User: What chemical problem does this site pose? The target is an MmcQ/YjbR family DNA-binding protein from Cystobacterineae, and the binder is a 69-residue minibinder.

Target: MAARKQIAKPVKRKVRLTVDDVRELALALPATEERPSYGTPGFRVSDKLFARVLDDDSIVIKVDFDHREALLQTQPDVFRVTPHYQDWPMVIVQLTTVTRPLLQSLLKEAWRRCASAKVLKAELPSSPETPAPRTVKKAPARKRSPARKA

Starting binder: MAKKKKKKKKKLSKKEIKEFLRGFLEVQFDSEEEFLRMQRRFIKHHGSSKEIQKIFKLLYKLFKKRQAQ

Folding the sequences together gives this model.
Amino acid sequence: MAARKQIAKPVKRKVRLTVDDVRELALALPATEERPSYGTPGFRVSDKLFARVLDDDSIVIKVDFDHREALLQTQPDVFRVTPHYQDWPMVIVQLTTVTRPLLQSLLKEAWRRCASAKVLKAELPSSPETPAPRTVKKAPARKRSPARKA
Amino acid sequence: MAKKKKKKKKKLSKKEIKEFLRGFLEVQFDSEEEFLRMQRRFIKHHGSSKEIQKIFKLLYKLFKKRQAQ
């Protein structure tokens, strides 16, 4: 099947992204579940929320504070933060202006930061396999002392 | 001198506190630095009442437990 050429003129009517696009992109990430959060769709991996739908036009995605600041400064028509989210490492993404590749990249990064080592190992087969057996080095042999008469 | 404690900035309602706590249980932090930055920003914007301090002591313990898992 030939790749669908994008010969269409994307120009006139910008095709904004929708919540269904968010679902498609988020659920394509390994081990991702959709579950409501605050009454709207939320996306989690390893029991950690990395993105949540706010309404038909916006979602919130986990992002560290320094990256958030850069996004807010460079693309204020795409990214914003409200007082509710100001102190969370999250940024609101406007679905009407964000491009699909940018949204996909942001979701993947948020997912990667939330995914457990087990999930990342399944995605990247080079991961060591099990948690270390844990020998703190060498525990001193504990011995049952017989009786001590003192 | 009159010592009065004031109503500093608008304090959070119980609903707002519940929403914040639900967010904390749902969204986890990648590092202690990230947690502490969130805490400092929160306090800067909402103040540091005794209730808020107590909540953050509990939240920090939860954060540390989740990191150990």
């Amino acid at each position: 099947m030939a790749a669908r050429k994008q010969i269409a003129k994307p120009v006139k009517r910008k095709v904004r992204l929708t919540v269904d696009d968010v679902r498609e992109l988020a659920l394509a990430l390994p081990a991702t579940e959709e579950r409501p959060s605050y009454g709207t769709p939320g996306f989690r991996v390893s029991d950690k929320l990395f993105a949540r739908v706010l309404d038909d036009d916006s979602i919130v995605i986990k992002v560290d504070f320094d990256h958030r600041e850069a996004l807010l400064q460079t693309q204020p028509d795409v990214f914003r933060v409200t007082p509710h989210y100001q102190d969370w490492p999250m940024v609101i993404v406007q679905l009407t202006t964000v491009t699909r590749p940018l949204l996909q990249s942001l979701l993947k990064e948020a997912w990667r930061r939330c995914a457990s080592a087990k999930v990342l190992k399944a995605e990247l087969p080079s991961s060591p396999e099990t948690p270390a057996p844990r020998t703190v080095k060498k525990a001193p042999a504990r011995k049952r002392s017989p009786a001590r008469k003192a | 001198m009159a010592k009065k404690k004031k109503k500093k900035k608008k304090k959070l309602s119980k609903k707002e506190i519940k929403e914040f706590l639900r967010g904390f249980l749902e969204v986890q932090f990648d590092s202690e630095e990230e947690f502490l930055r969130m805490q400092r920003r929160f306090i800067k914007h909402h103040g540091s009442s005794k209730e808020i301090q107590k909540i953050f002591k509990l939240l920090y313990k939860l954060f540390k437990k989740r990191q150990a898992q």

Model: The binder must cover exposed nonpolar groups while accommodating charges of both signs. The target presents Trp88, Pro89, Phe65 and Tyr38 among basic Lys62 and Arg113 and acidic Asp66 and Asp87. The binder meets them with two helices and the loop between. All structures and binding effects here are computed, not measured.

User: In the starting binder, Glu26 pairs with target Arg44 and contacts Leu49, while Phe29 rests on target Trp88 and Pro89. How does predicted affinity change with Glu26 to Gln and Phe29 to Leu?

Model: It holds steady, so the start remains the running best. Gln26 leaves its partners for target Tyr38, and Leu29 keeps only Pro89. Neither the salt bridge nor the ring seems essential.

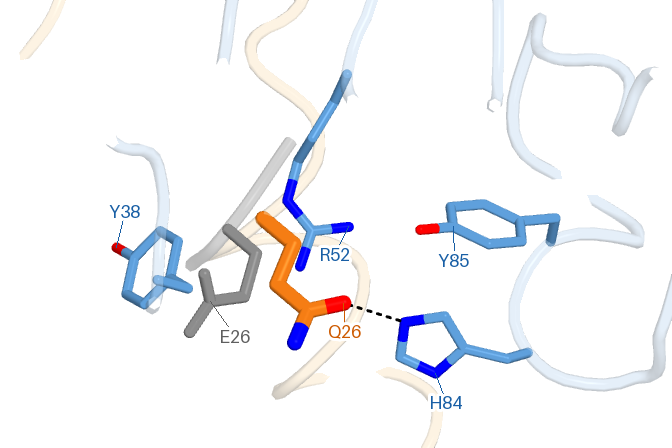
Glu26 to Gln near target Tyr38, Arg52, His84 and Tyr85, with the old binder overlaid on the new pose, old side chain gray, new orange and target residues blue. The close-ups each come from a single predicted structure, whose polar contacts are dashed; the text follows the consensus of the predictions, so the two can differ.

User: Binder Glu19 touches target Tyr38 and His84, and binder Arg22 touches Tyr38. With Glu19 to Gln and Arg22 to His, the design binds about as well as the running best: true or false?

Model: True, as predicted, and neither is kept. His22 still meets Tyr38, while Gln19 only grazes His84, suggesting this edge tolerates polar replacements.

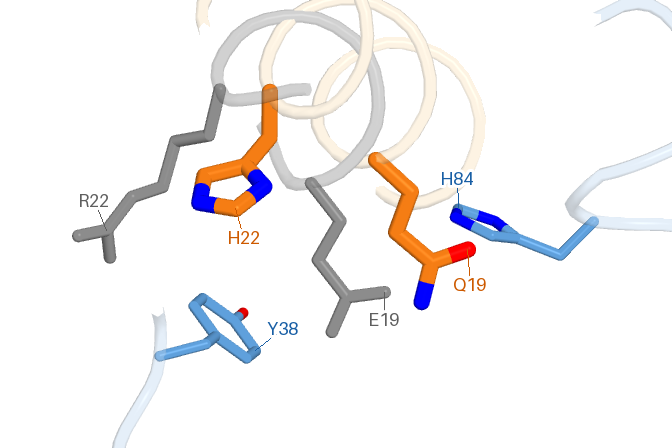
Glu19 to Gln and Arg22 to His beside target Tyr38 and His84.

User: Binder Arg22 lies against target Tyr38, and binder Asp30 pairs with target Lys62 and Arg113. Are Arg22 to Asn and Asp30 to Glu favourable?

Model: They look neutral in the prediction and are dropped. Asn22 hardly reaches Tyr38, and binder Glu26 slips off target Leu49. Glu30 pairs only with Arg113, which may be enough.

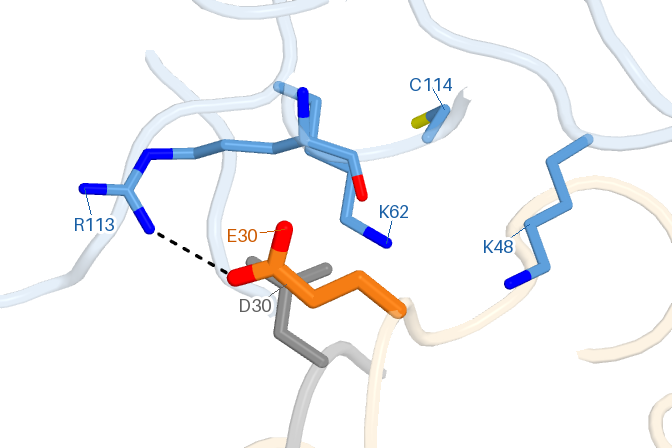
Asp30 to Glu among target Lys48, Lys62, Arg113 and Cys114.

User: Binder Glu19 contacts target Tyr38 and His84; Val27, target Trp88 and Met90; and Phe29, target Trp88 and Pro89. What follows from Glu19 to Asp, Val27 to Leu and Phe29 to Tyr?

Model: Predicted affinity falls, and no reliable pose emerges to show new contacts. Larger side chains might crowd the Trp88 patch, but that is conjecture.

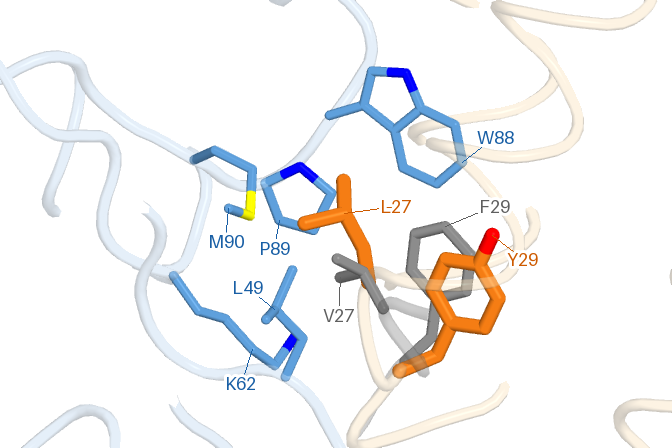
Val27 to Leu and Phe29 to Tyr, overlaid on the earlier pose, with target Leu49, Lys62, Trp88, Pro89 and Met90.

User: Binder Met38 and Arg41 touch target Phe65 and Asp87, and binder Phe42 also meets Asp87. Does Met38 to Ile with Arg41 to Ala and Phe42 to Met leave binding about equal?

Model: No, it is predicted to be worse, with the binder's placement uncertain. Alanine removes both reach and a positive charge near Asp87, one possible cause among these mutations.

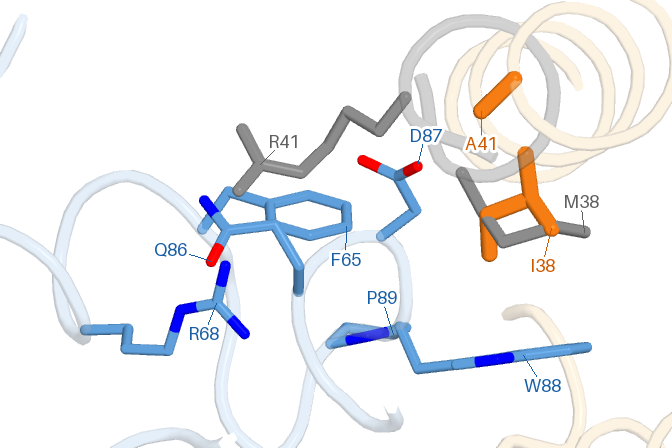
Arg41 to Ala and Met38 to Ile near target Phe65, Arg68, Asp87 and Trp88.

User: Binder Arg22 contacts target Tyr38. Binder Glu34 pairs with target Lys62 and Arg113 and touches Phe65 and Pro89. Are Arg22 to Gly and Glu34 to Leu favourable or unfavourable?

Model: Unfavourable in the prediction, which settles on no dependable pose. Leucine cannot form salt bridges, and glycine tends to loosen a helix, so either could contribute.

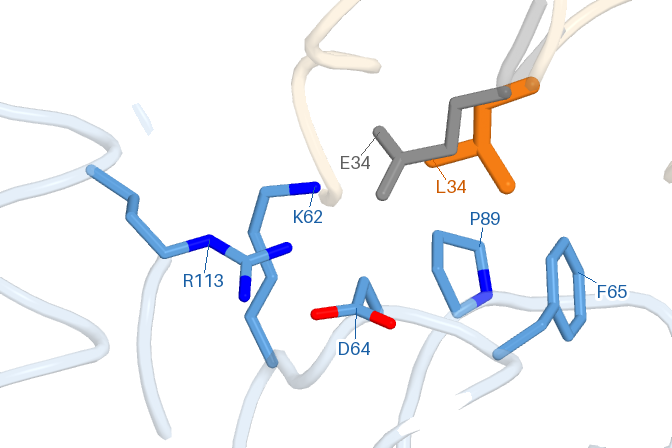
Glu34 to Leu, overlaid on the earlier pose, near target Lys62, Phe65, Pro89 and Arg113.

User: Binder Glu26 pairs with target Arg44, Gln28 meets target Lys48 and Lys62, and Arg37 touches target Phe65 and pairs with Asp66. Describe the effect of Glu26 to Leu, Gln28 to Glu and Arg37 to Leu.

Model: Computed affinity drops, and the new contacts are unresolved. The leucines give up charge pairing on both sides of the loop, which may be too much at once.

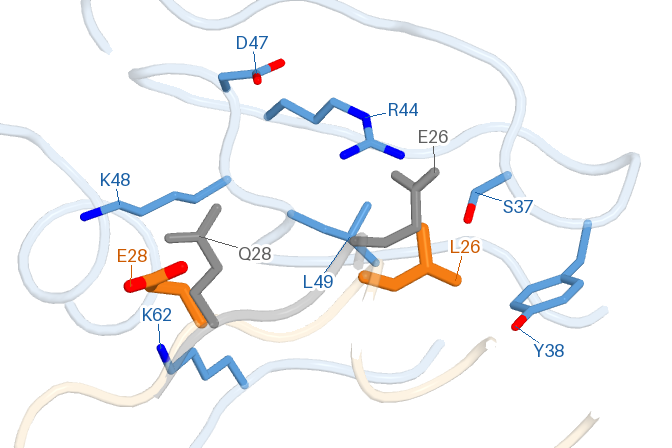
Glu26 to Leu and Gln28 to Glu near target Tyr38, Arg44, Asp47, Lys48 and Lys62.

User: Binder Gln28 lies along target Lys48, its backbone bonded to Lys62. Binder His45 hydrogen-bonds to target Gln86 and Asp87. Claim: Gln28 to Met with His45 to Asn binds about as well as the running best.

Model: False; it is expected to bind worse. Without a trustworthy pose, the cause is unclear, though methionine loses a polar tip and asparagine may fall short of Asp87.

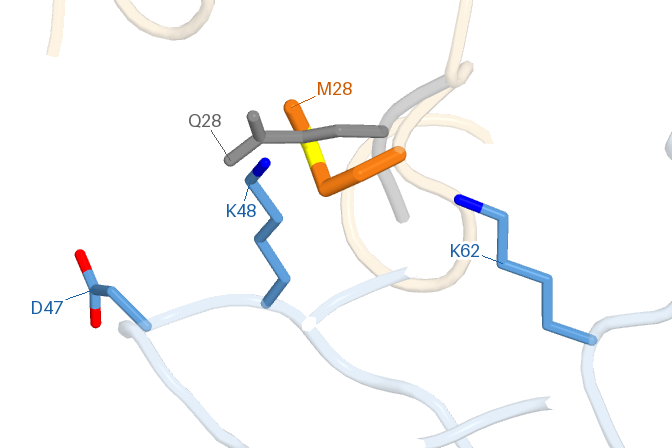
Gln28 to Met beside target Asp47, Lys48 and Lys62.

User: Binder Phe24 touches target Trp88, Glu34 pairs with target Lys62 and Arg113, and Phe42 meets target Asp87. Do Phe24 to Trp, Glu34 to Gln and Phe42 to Leu favour binding?

Model: They are predicted to be unfavourable, and the pose is uncertain. Glutamine keeps glutamate's shape without its charge, so charge may matter here, although the other mutations confound that reading.

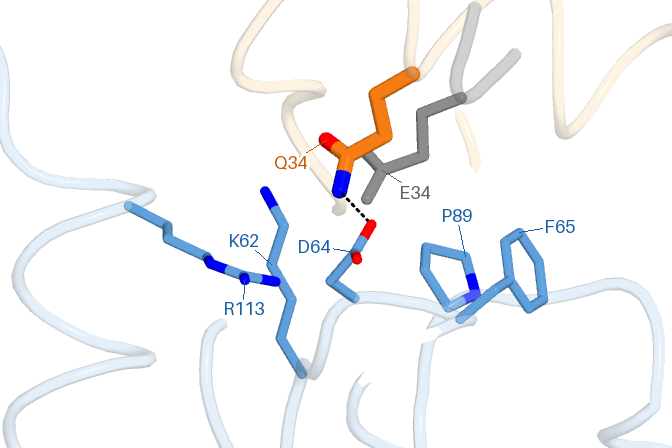
Glu34 to Gln near target Lys62, Asp64, Phe65, Pro89 and Arg113.

User: Binder Asp30 pairs with target Lys62 and Arg113, and binder Met38 touches target Phe65 and Asp87. What happens with Asp30 to Asn and Met38 to Trp?

Model: Predicted affinity holds steady, so the start is still the running best. Asn30 hydrogen-bonds to Lys62 and the Arg113 backbone. Trp38 adds contact with target Trp88 and a bond to the Asp87 backbone. These may offset the lost salt bridges.

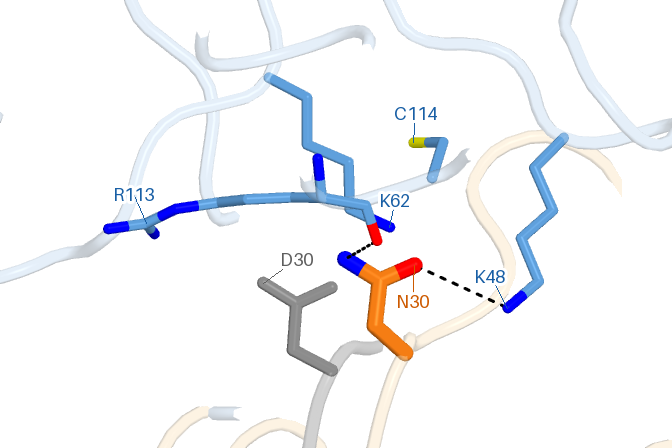
Asp30 to Asn among target Lys48, Lys62, Arg113 and Cys114.

User: Binder Phe20 and Phe29 touch target Trp88, the latter also Pro89, and binder His45 hydrogen-bonds to target Gln86 and Asp87. True or false: Phe20 to Leu, Phe29 to Leu and His45 to Arg leave binding about equal?

Model: False; predicted binding is far better, and this becomes the running best. Both leucines retain their predecessors' contacts, Arg45 touches Gln86 and forms a salt bridge with Asp87, and binder Glu26 gains a hydrogen bond to target Tyr85. Arginine's reach and dependable charge plausibly suit Asp87, but the leucines may share the credit.

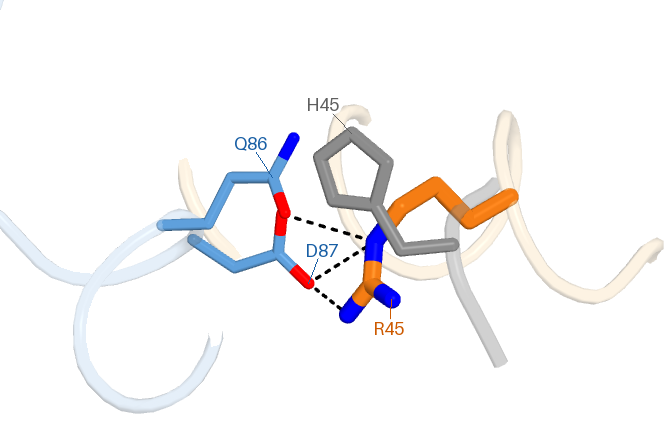
His45 to Arg beside target Gln86 and Asp87.

User: Binder Gly23 grazes target Trp88, Leu29 touches target Trp88 and Pro89, and Glu51 has no lasting target contact. Are Gly23 to Pro, Leu29 to Phe and Glu51 to Thr favourable?

Model: They are strongly unfavourable in the prediction. Pro23 reaches target His84 and Trp88, Phe29 keeps the same partners, and Thr51 stays clear. However, binder Leu21 replaces Leu20 against Trp88, and binder Glu34 loses target Arg113. Proline may distort the first helix.

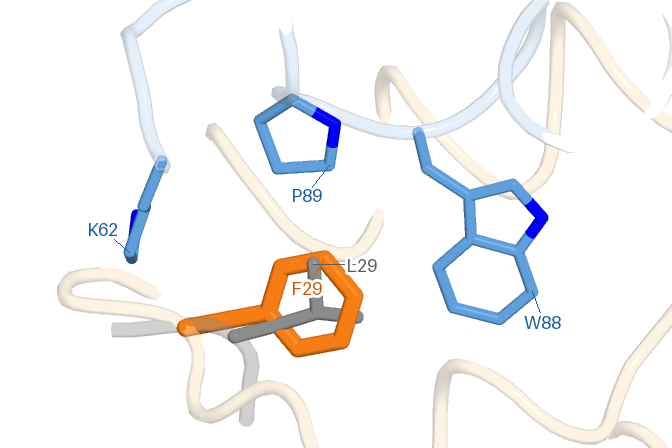
Leu29 to Phe near target Lys62, Trp88 and Pro89.

User: Binder Leu20 rests on target Trp88, while binder Glu34 touches target Pro89 and pairs with Arg113. Describe the effect of Leu20 to Met and Glu34 to Leu.

Model: Predicted affinity falls sharply. Met20 only brushes Trp88, and Leu34 contacts target Asp64, Phe65 and Pro89 without any salt bridge. The added nonpolar contact apparently cannot repay what is lost.

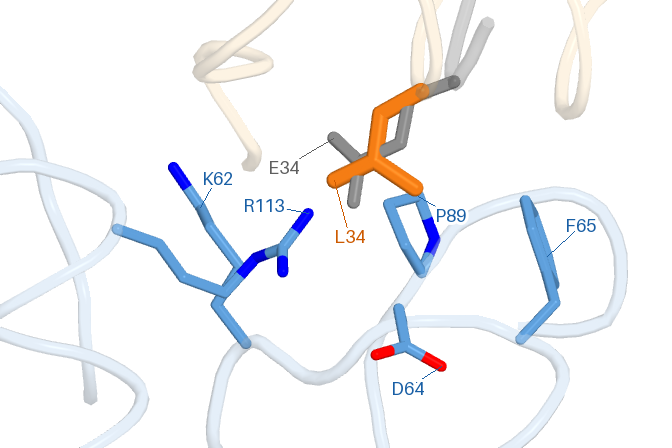
Glu34 to Leu among target Lys62, Asp64, Phe65, Pro89 and Arg113.

User: Binder Leu20 contacts target Trp88. Binder Arg41 touches target Phe65 and Asp87, close to the like charge of Arg68. Does Leu20 to Glu with Arg41 to Glu bind about as well as the running best?

Model: No, it is predicted to bind far worse, with no credible pose. Glu41 could relieve repulsion from Arg68 but would face Asp87, while Glu20 would put a charge against a tryptophan ring.

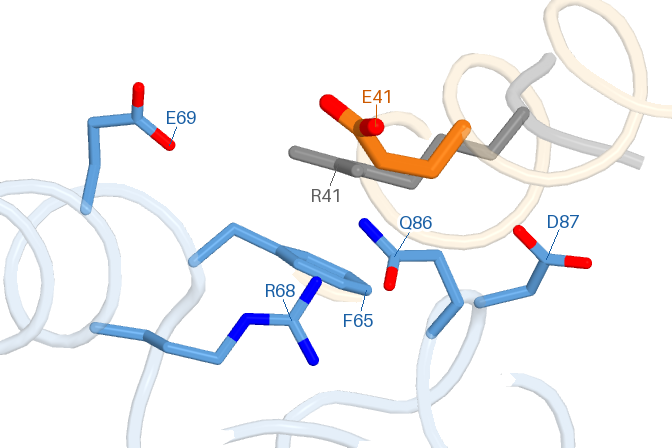
Arg41 to Glu near target Phe65, Arg68, Glu69, Gln86 and Asp87.

User: Binder Arg37 and Arg41 both touch target Phe65; the first pairs with target Asp66 and the second contacts Asp87. Are Arg37 to Tyr and Arg41 to Asn favourable or unfavourable?

Model: Markedly unfavourable, by prediction. Tyr37 keeps Phe65 but loses Asp66, while Asn41 keeps only Asp87. Arginine probably suits this surface because its long chain covers the ring while its charge complements nearby acids.

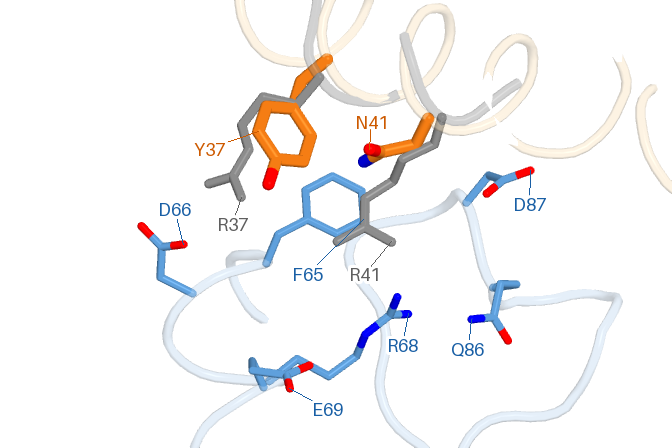
Arg41 to Asn and Arg37 to Tyr near target Phe65, Asp66, Arg68 and Asp87.

User: Binder Glu19 hydrogen-bonds to target His84, Glu34 pairs with target Arg113, and Phe42 skims target Asp87. How does affinity respond to Glu19 to Phe, Glu34 to Thr and Phe42 to Gly?

Model: Predicted affinity drops steeply, and the binder cannot be placed reliably. Losing the acid at 34 may again matter, and threonine and glycine could also weaken the second helix.

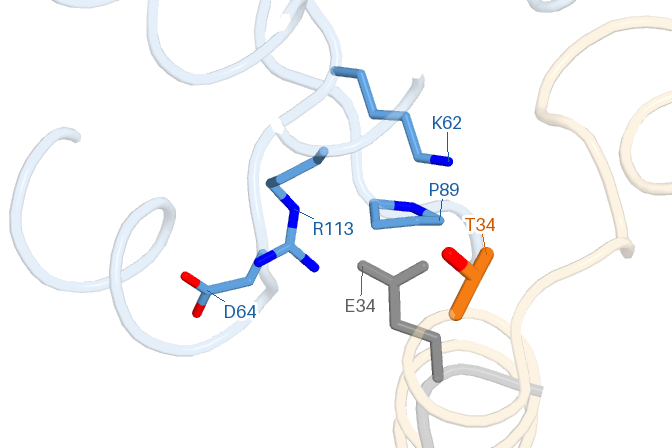
Glu34 to Thr, overlaid on the earlier pose, near target Lys62, Asp64, Pro89 and Arg113.

User: Binder Glu19 bonds to target His84, Arg22 grazes target Tyr38, and Leu29 covers target Trp88 and Pro89. Claim: Glu19 to Leu, Arg22 to Glu and Leu29 to Ile leave binding about equal.

Model: False; modelled binding is far worse. Leu19 touches His84 without the hydrogen bond, while Glu22 and Ile29 keep the same partners. These modest contact changes do not explain so large a loss.

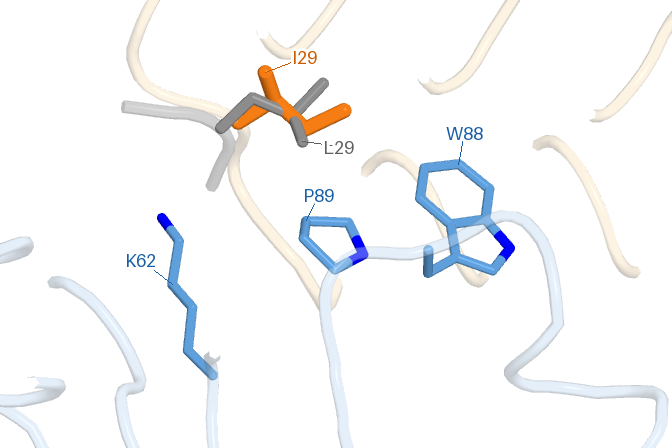
Leu29 to Ile near target Lys62, Trp88 and Pro89.

User: Binder Gly23 only skims target Trp88, as binder Phe42 does target Asp87. State whether Gly23 to Leu with Phe42 to Tyr is favourable.

Model: It is predicted to be favourable and becomes the running best. Leu23 nestles against target His84, Tyr85 and Trp88, while Tyr42 remains marginal. Leucine probably fills an empty space and, unlike proline, supports the helix, though its effect is not isolated.

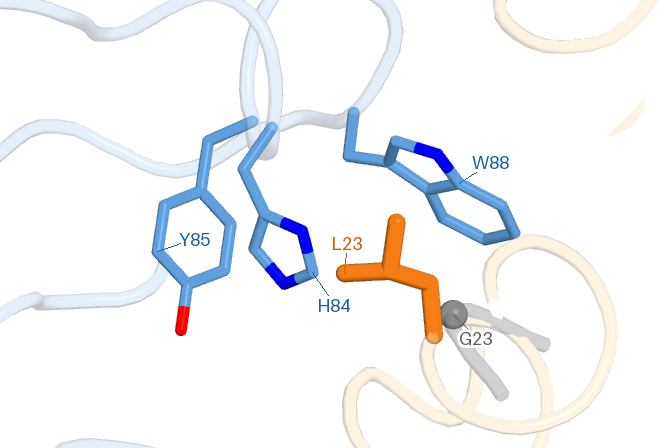
Gly23 to Leu against target His84, Tyr85 and Trp88.

User: Binder Glu19 and Arg22 now hydrogen-bond to target His84 and Tyr38, respectively. Binder Gln28 bonds to the backbone of target Asp47 and touches Lys48. What follows from Glu19 to Leu, Arg22 to Tyr and Gln28 to Arg?

Model: Predicted affinity falls. Leu19 and Tyr22 keep their neighbours but lose those hydrogen bonds, and Arg28 gives up Asp47 while bringing positive charge near Lys48. Binder Leu23 also loses His84. Lost bonds and repulsion may both contribute.

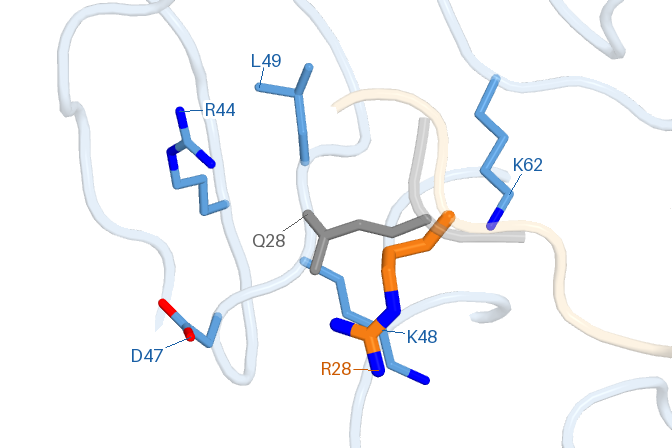
Gln28 to Arg near target Arg44, Asp47, Lys48, Leu49 and Lys62.

User: Which design is best overall, and what does this target want?

Model: The best carries Phe20 to Leu, Gly23 to Leu, Phe29 to Leu, Phe42 to Tyr and His45 to Arg. It is predicted to bind far better than the start, with a confidently modelled interface.

Final binder: MAKKKKKKKKKLSKKEIKELLRLFLEVQLDSEEEFLRMQRRYIKRHGSSKEIQKIFKLLYKLFKKRQAQ

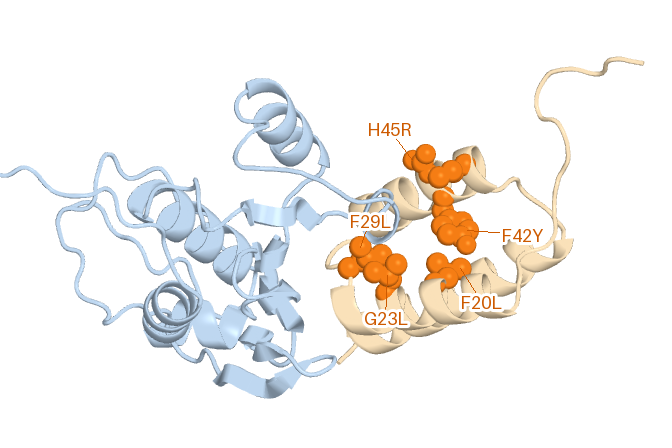
The whole final complex, target pale blue and binder pale orange, with side chains that differ from the start as orange spheres.

The predictions favour aliphatic side chains around target Trp88: leucines at binder positions 20, 23 and 29, supported by Val27 and Met38. Around that core, they favour binder Glu34 against target Arg113, Arg37 and Arg41 across target Phe65 toward Asp66 and Asp87, and Arg45 paired with Asp87. Binder Glu19, Arg22, Glu26 and Gln28 supply polar contacts to target His84, Tyr38, Tyr85 and Asp47, respectively. Binder position 30 tolerates aspartate, glutamate or asparagine beside target Arg113.

The predictions argue against removing the acid at binder position 34, replacing Arg37, Arg41 or Gln28, or placing a charge at 20 or proline at 23. Because every mutation came with others, these preferences are inferences from combinations.